# Reviewing a minibinder against a Rhodobium UspA domain

A phenylalanine carried on a loop is the most distinctive residue of this site on the UspA domain-containing protein from Rhodobium. The site also takes in helix and strand surfaces. All structures and outcomes here are computed rather than measured, each effect coming from a comparison of modelled interfaces.

Target sequence: MTKTILIPVDISQIDAAKAALRFARQTLNLGEAHCVLLNVMPQIPAYITAELPGELVGQTRDDTANSLSSLAMGEGLRDFKTVVRDGHAGREILDVASKLKPDLILMSSHDPGLADYFLGSVAAYVVRHAHTSVLIVREPAK

Starting binder, 91 residues: MKFKFRIRIKNFSESVKKMMKQLAELMNLEELMKNVPAFVLVPIQHVDGGERKYLVLTYSKKKGLEIYALDSKEELEKFLDEMEKEAKKQQ

Structure prediction before any mutation:
């Protein structure tokens, strides 16, 4: 009855993320779905993080979580939670999926120079290794 | 070398029907095509006779909806490699 949808979101491509969620609301049966919005932050080399204040690192994660929450609320999601990880995006997505066991991983592809059905390296990695269905939607170029 | 497989209506039709039913429970394909200017890839999986099978759907305005029934992980890998190769030609 209740579906769980894992939605990896690239904060640097917020318009693609909005389009994917809007598309999913119109097309998927998401009315009572539980959505888990996941961002994977790039792994910062240890020699750089050792020079950063711990408070700045914590604020960055909080800012990311707040951005995901704002996205979810702005797109009208009623039942959601946010997850922030760091590391290799494809591996972290699969790790979360292995524990969450969602019904669907919903990803977006946004690269204006790419072909109609280019997946991108992260999505291709996820498709190759996931035991869960993966839907990749492409944002309109305009 | 292009990947041009289409669904064949044969003994595999029951596996394909099952995977299409799973997809229909998640989404409405007609609405998907109305709202997607680009294509959609969904690797739906099914175990049939001890072998894992995959169903992949792609859509674009140029090519329309294409449905691929893939009989192994090796075929899925080859399909994904061809998609990436084709995408690079258009860059």

Mutations are always in the binder, and each design is compared with its parent, the best design so far.

## 1. Positions 26, 39 and 42

L to R at position 26 replaces a first-helix leucine resting on target K3 and L104. F to Y at position 39 and V to F at position 42 alter second-strand residues that graze target Y117, I136 and V137, and S133 and V134, respectively.

Against the target, these mutations make for a far worse predicted binder. No reliable pose emerges, so contacts cannot explain the loss.

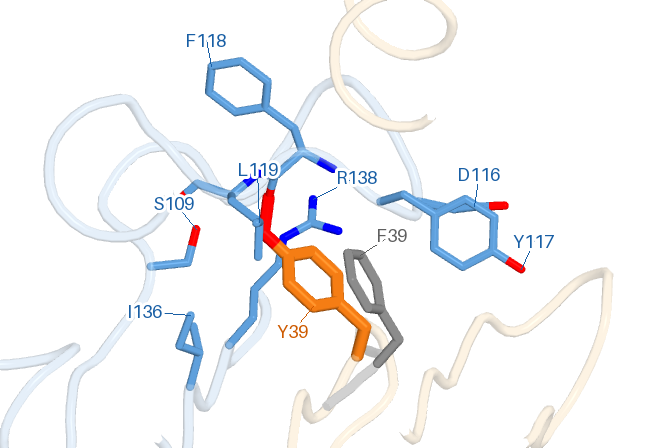
F to Y at position 39, with the old side chain gray, the new one orange and target residues, including Y117 and I136, blue. Here and below, any dashes link polar atoms that lie close in one sampled model; some don't hold up in repeat predictions, and the text doesn't count them.

## 2. Position 84

E to Q at position 84 neutralizes a third-helix residue that brushes target F118. Our model suggests that this hardly affects recognition of the target, and it is not kept. The glutamine lies against target F118 and L119 and hydrogen-bonds to the L119 backbone, apparently for little net gain.

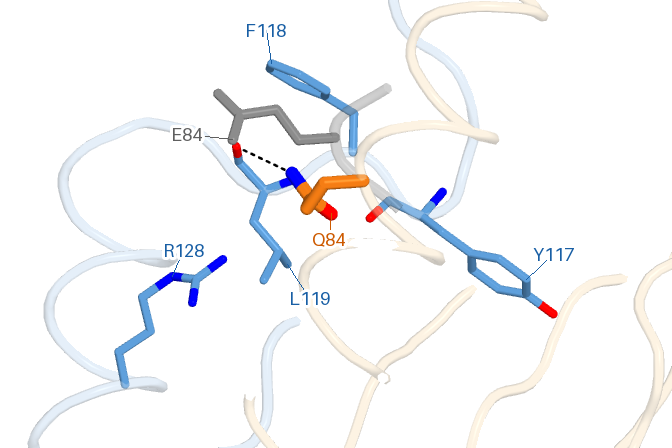
E to Q at position 84, with target F118 and L119.

## 3. Position 83

M to L at position 83 changes a third-helix residue lying against target Y117 and L119. With it, the predicted hold on the target tightens, and this design becomes the parent.

The leucine retains target Y117, which binder V40 now also meets, while binder Q45 hydrogen-bonds to target H131. A less flexible hydrophobic side chain may seat the helix better against this loop.

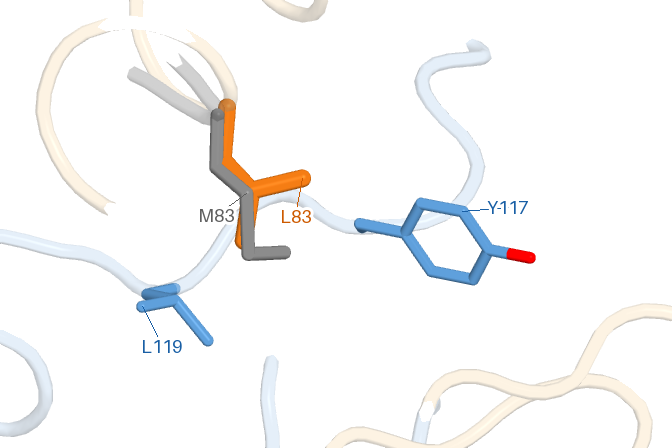
M to L at position 83, with target Y117 and L119.

## 4. Positions 25, 28, 32 and 39

Here E to D at position 25, N to H at 28, L to E at 32 and F to L at 39 are examined. The first two old residues skim target K3 and T27, respectively. Binder L32, in the second helix, contacts target T27 and L135, and binder F39 covers L135 and V137.

Predicted binding is greatly diminished, with no dependable pose. Placing a charge beside target L135 is one plausible, unisolated cause.

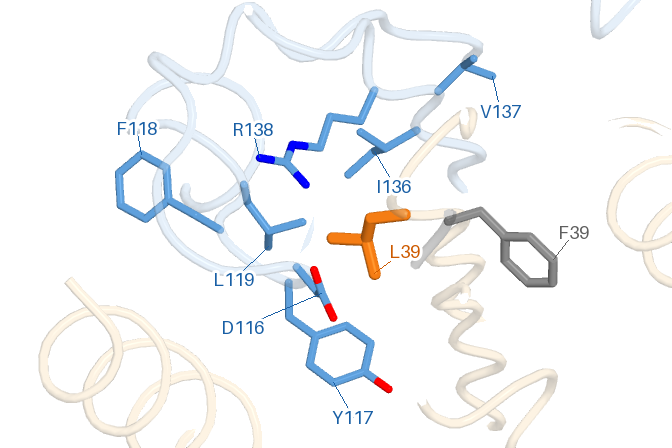
F to L at position 39, with target I136 and V137.

## 5. Positions 31, 38, 77 and 83

This design combines E to Y at position 31, A to S at 38, E to D at 77 and L to A at 83. The old residues contact target T27, R138, R128 and Y117, respectively.

The set makes for a worse predicted binder. Binder Y31 moves to target Q26. The serine keeps a backbone hydrogen bond and the aspartate a salt bridge, but both lose packing. Alanine still reaches target Y117 with less surface to offer, so thinner packing may be responsible.

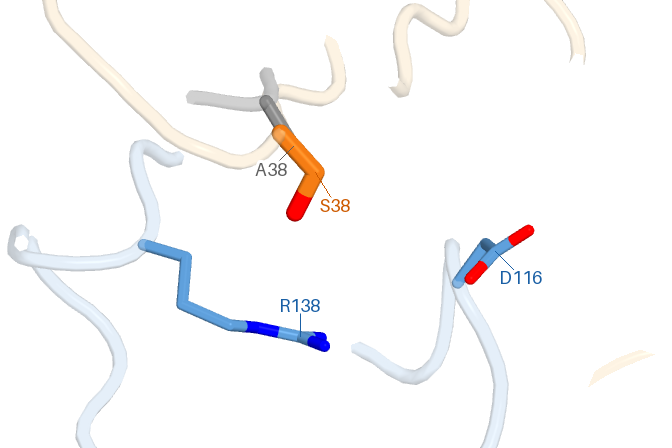
A to S at position 38, with target D116 and R138.

## 6. Positions 59, 80, 87 and 91

Y to F at position 59 alters a third-strand residue grazing target Y117. In the third helix, L to H at 80 replaces a contact with target V127 and R128, and A to W at 87 one with F118. Q to H at 91 changes the unengaged terminus.

Our model suggests that these mutations severely hinder recognition. The tryptophan spreads over target D116 to F118 and R138, but binder H80 shifts to target L119. Added bulk seemingly fails to compensate for leaving the target helix.

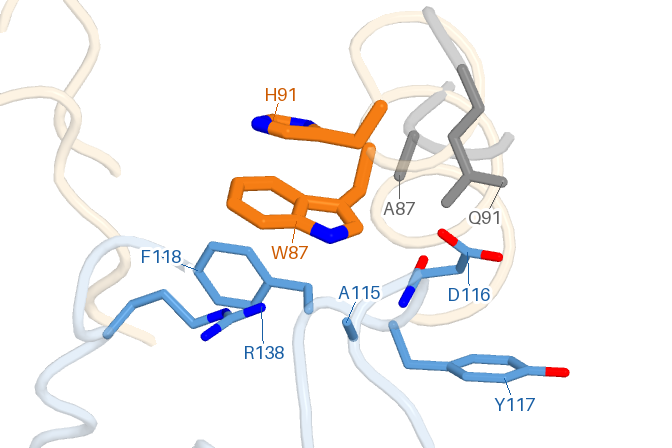
A to W at position 87 and Q to H at 91 near target D116 to F118, with the old binder overlaid on the new pose.

## 7. Positions 26, 37, 42 and 76

L to M at position 26 changes the contact with target K3 and L104, and P to E at 37 a loop residue against target R138 to P140. V to F at 42 and L to F at 76 enlarge residues that respectively contact and graze target V127.

The modelled hold tightens, giving a new parent. The methionine adds target I5 and D103 and a backbone bond to N29, and the glutamate's backbone pairs with target R138. Both phenylalanines cover target V127, with binder F42 also reaching L119 and I136. Fuller hydrophobic coverage probably helps, though no mutation is isolated.

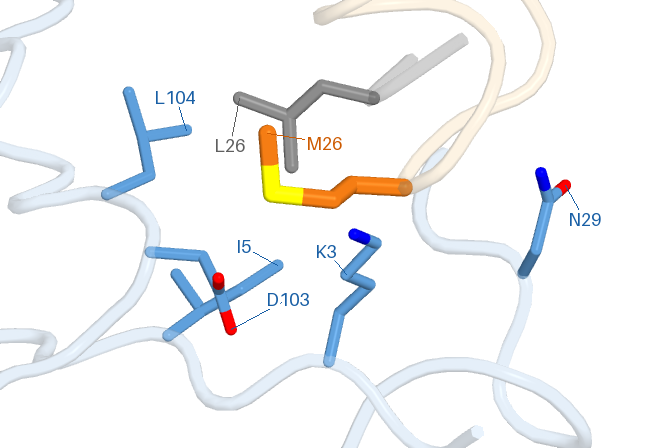
L to M at position 26 near target K3, I5 and L104, with the old binder overlaid on the new pose.

## 8. Positions 26, 27, 31 and 77

Under examination are M to R at position 26, M to L at 27, E to K at 31 and E to D at 77. The methionines cover a patch including target I5, L28, L104 and L135, while the glutamates meet target T27 and R128.

Computed binding is sharply diminished. The arginine forms a salt bridge with target D103 but leaves I5 and L104, and the leucine makes only glancing contact. This patch appears to favor nonpolar coverage over a new charge pair.

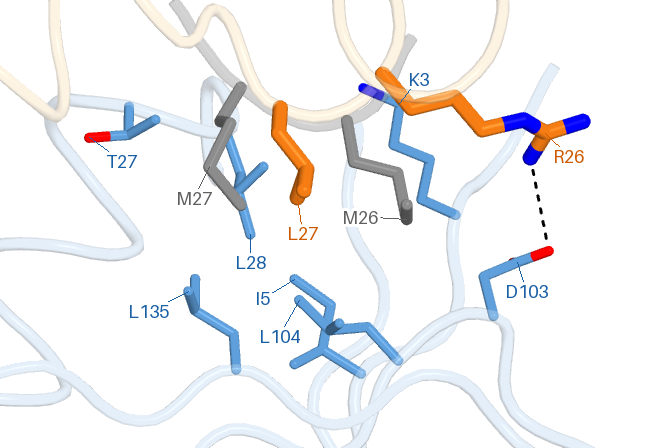
M to R at position 26 and M to L at 27, with target D103, L104 and L135.

## 9. Positions 35, 37, 41 and 83

The mutations are N to F at position 35, E to N at 37, L to M at 41 and L to A at 83. In order, the old residues touch target F23, R138 and P140, L135, and Y117 and L119.

Together they make for a much worse binder in the prediction. Positions 35 and 41 keep their partners, but the asparagine loses the backbone bond to target R138 and the alanine has no lasting contact. Either loss could contribute.

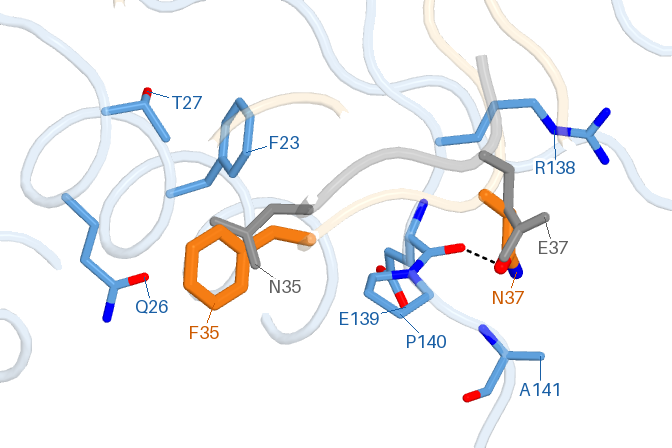
N to F at position 35 and E to N at 37, with target F23, R138 and P140.

## 10. Position 5

F to I at position 5 changes a first-strand residue with no persistent target contact. Our model suggests that it hinders recognition. Isoleucine makes no such contact either, so the interface offers no explanation; the ring may support the binder's own fold.

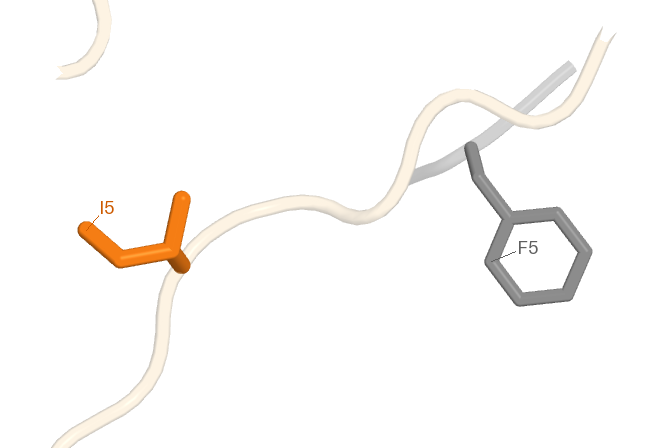
F to I at position 5, with the old binder overlaid on the new pose and no target residue near enough to draw.

## 11. Positions 43, 49 and 79

P to V at position 43 replaces a second-strand proline grazing target S133. G to K at 49, in a loop, and F to L at 79, in the third helix, alter residues without stable target contacts.

With these mutations, the predicted hold tightens, and the design becomes the parent. The pose shifts so that binder F39, L41 and V43 pair through their backbones with target R138, I136 and V134. Valine supplies the backbone NH that proline lacks, which plausibly favors this pairing, although the other mutations may contribute.

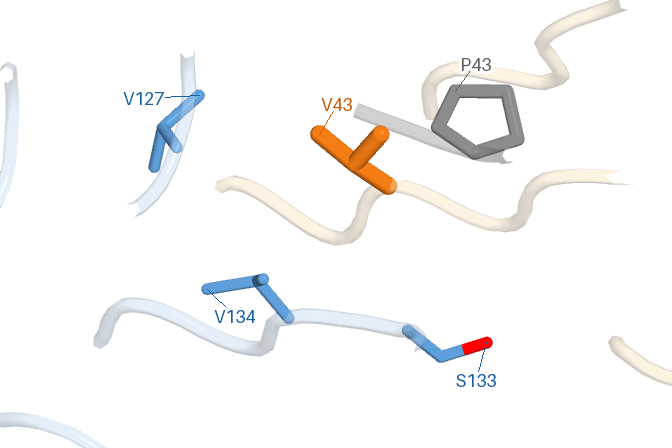
P to V at position 43, with target V127, S133 and V134.

## 12. Position 45

Here Q to E at position 45 is examined. This second-strand glutamine rests on target H131 and hydrogen-bonds to the backbone of A130 and T132.

Predicted binding is greatly diminished. The glutamate disengages and the pose shifts. Its side chain is similar in size but cannot donate hydrogen bonds, which the target backbone probably requires here.

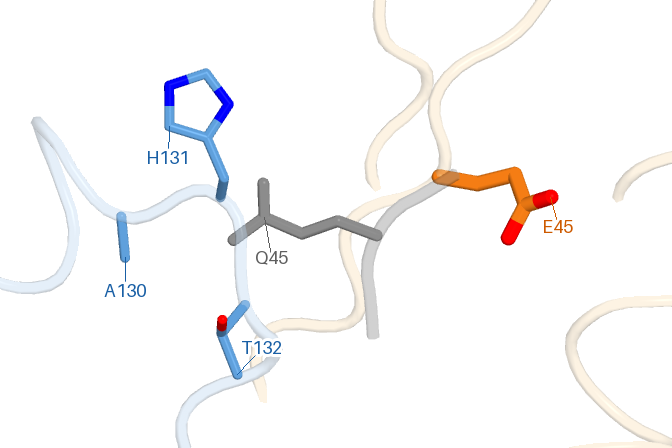
Q to E at position 45, with target A130, H131 and T132.

## 13. Positions 31, 38, 77 and 89

E to K at position 31, A to G at 38 and E to D at 77 change residues lightly touching target Q26 and T27, R138 and E139, and R128, respectively. K to A at 89 changes an unengaged helix residue.

These make for an essentially unchanged predicted binder, and the parent stays. The new lysine settles on target T27 and the aspartate forms a salt bridge with R128, perhaps offset by binder F39 losing its packing against target R138.

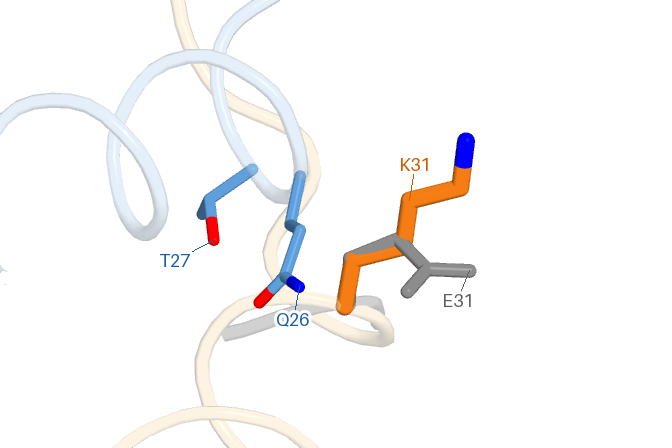
E to K at position 31, with target Q26 and T27.

## 14. Positions 28, 45, 83 and 87

N to H at position 28 and Q to M at 45 replace residues bonded to the target backbone, at T27 and at A130 and T132. L to K at 83 and A to Q at 87 replace nonpolar contacts with target F118.

Our model suggests that this strongly hinders recognition. Positions 83 and 87 still reach target F118, but the histidine loses its backbone bond, the methionine disengages and the pose shifts. Losing the amide at position 45 is a likely contributor, as in design 12.

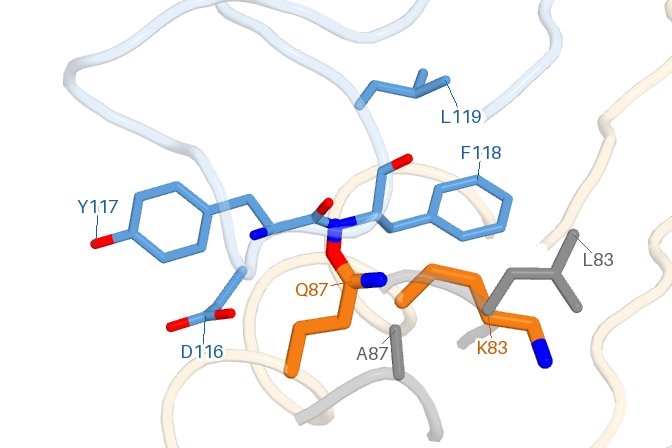
A to Q at position 87 and L to K at 83, with target Y117 and F118.

## 15. Positions 36, 39 and 77

V to F at position 36 enlarges an unengaged loop residue. F to Y at 39 adds a hydroxyl to the ring against target F118 and R138, and E to D at 77 shortens a residue grazing target R128.

The expected hold is about unchanged, and the parent stays. The phenylalanine meets target F23, Q26 and T27, the tyrosine preserves the old contacts, and the aspartate pairs with target R128. The contacts do not explain why nothing is gained.

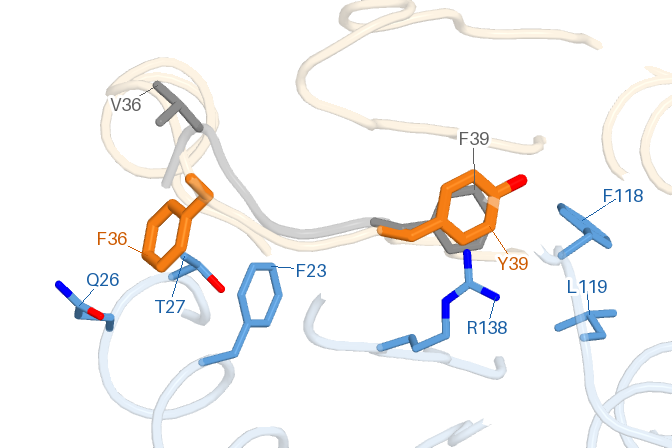
F to Y at position 39 and V to F at 36, with target F23, F118 and R138.

## 16. Positions 39, 46 and 77

Here F to Y at position 39, beside target F118 and R138, and E to D at 77, near R128, accompany H to V at 46, a strand residue with no stable target partner.

Modelled binding is essentially unaffected, and nothing is carried forward. The tyrosine trades target F118 for P140 and a hydrogen bond to D116, while the aspartate again pairs with R128. The surviving backbone bond to target R138 may explain the tolerance.

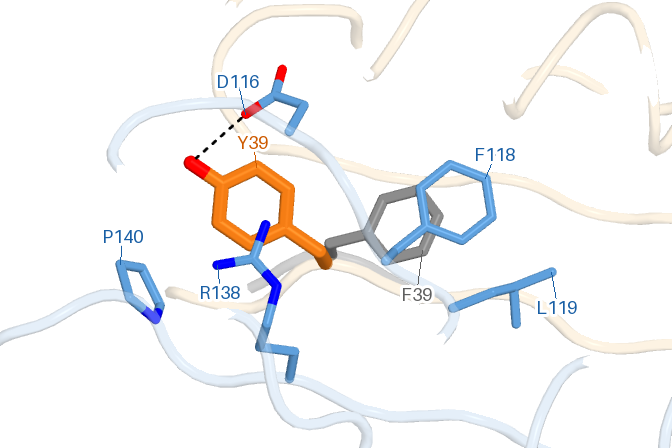
F to Y at position 39, with target D116, R138 and P140.

## 17. Position 36

V to F at position 36 now stands alone, replacing the loop valine that has no lasting target contact. It makes for a far worse predicted binder.

The ring lodges against target F23 and V137 to E139, the pose shifts, and binder F39 loses target F118 and its backbone bond to R138. The same ring sits differently and is tolerated in design 15, so its cost seems to depend on the accompanying mutations.

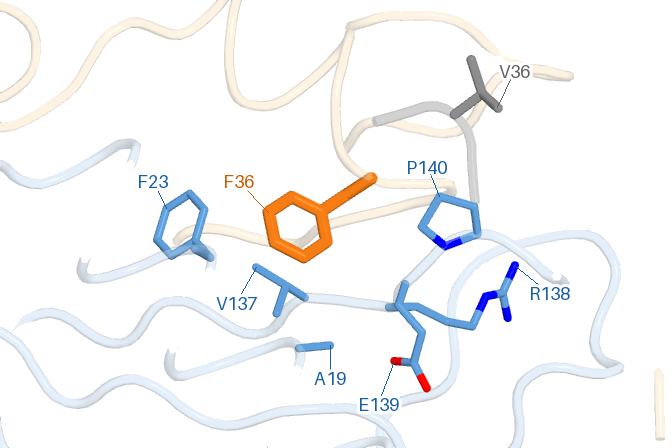
V to F at position 36 near target F23 and V137 to E139, with the old binder overlaid on the new pose.

## What the target wants

The best design is design 11, predicted to bind far better than the start. It carries the mutations of designs 3, 7 and 11.

Final sequence: MKFKFRIRIKNFSESVKKMMKQLAEMMNLEELMKNVEAFVLFVIQHVDKGERKYLVLTYSKKKGLEIYALDSKEEFEKLLDELEKEAKKQQ

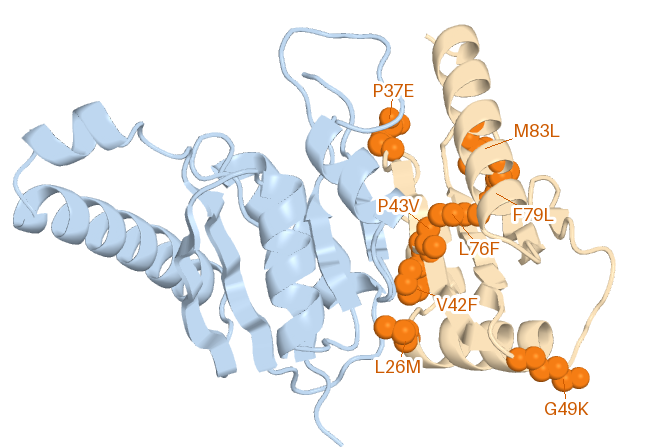
The final complex, with the target pale blue, the binder pale orange and side chains that differ from the start as orange spheres.

The predictions favor a binder strand paired with target V134 to R138. It has phenylalanine or tyrosine at position 39, hydrophobic side chains at 41 and 42, valine rather than proline at 43, and glutamine at 45 to bond with the target backbone.

Nonpolar contacts flank that strand. Methionines at 26 and 27 cover target L104, L28 and L135, binder F76 and L80 cover target V127, and binder L83 and A87 meet target F118. Binder D81 adds a salt bridge to target R128. Among these choices, single mutations directly support Q45 and L83; the rest rely on combined mutations or contacts alone.

The predictions argue against removing the amide at 45, replacing the ring at 5, or introducing phenylalanine alone at 36. Less directly, they disfavor arginine at 26 and alanine or lysine at 83. Extra contacts at 31, 77 and 84 bring no evident predicted gain.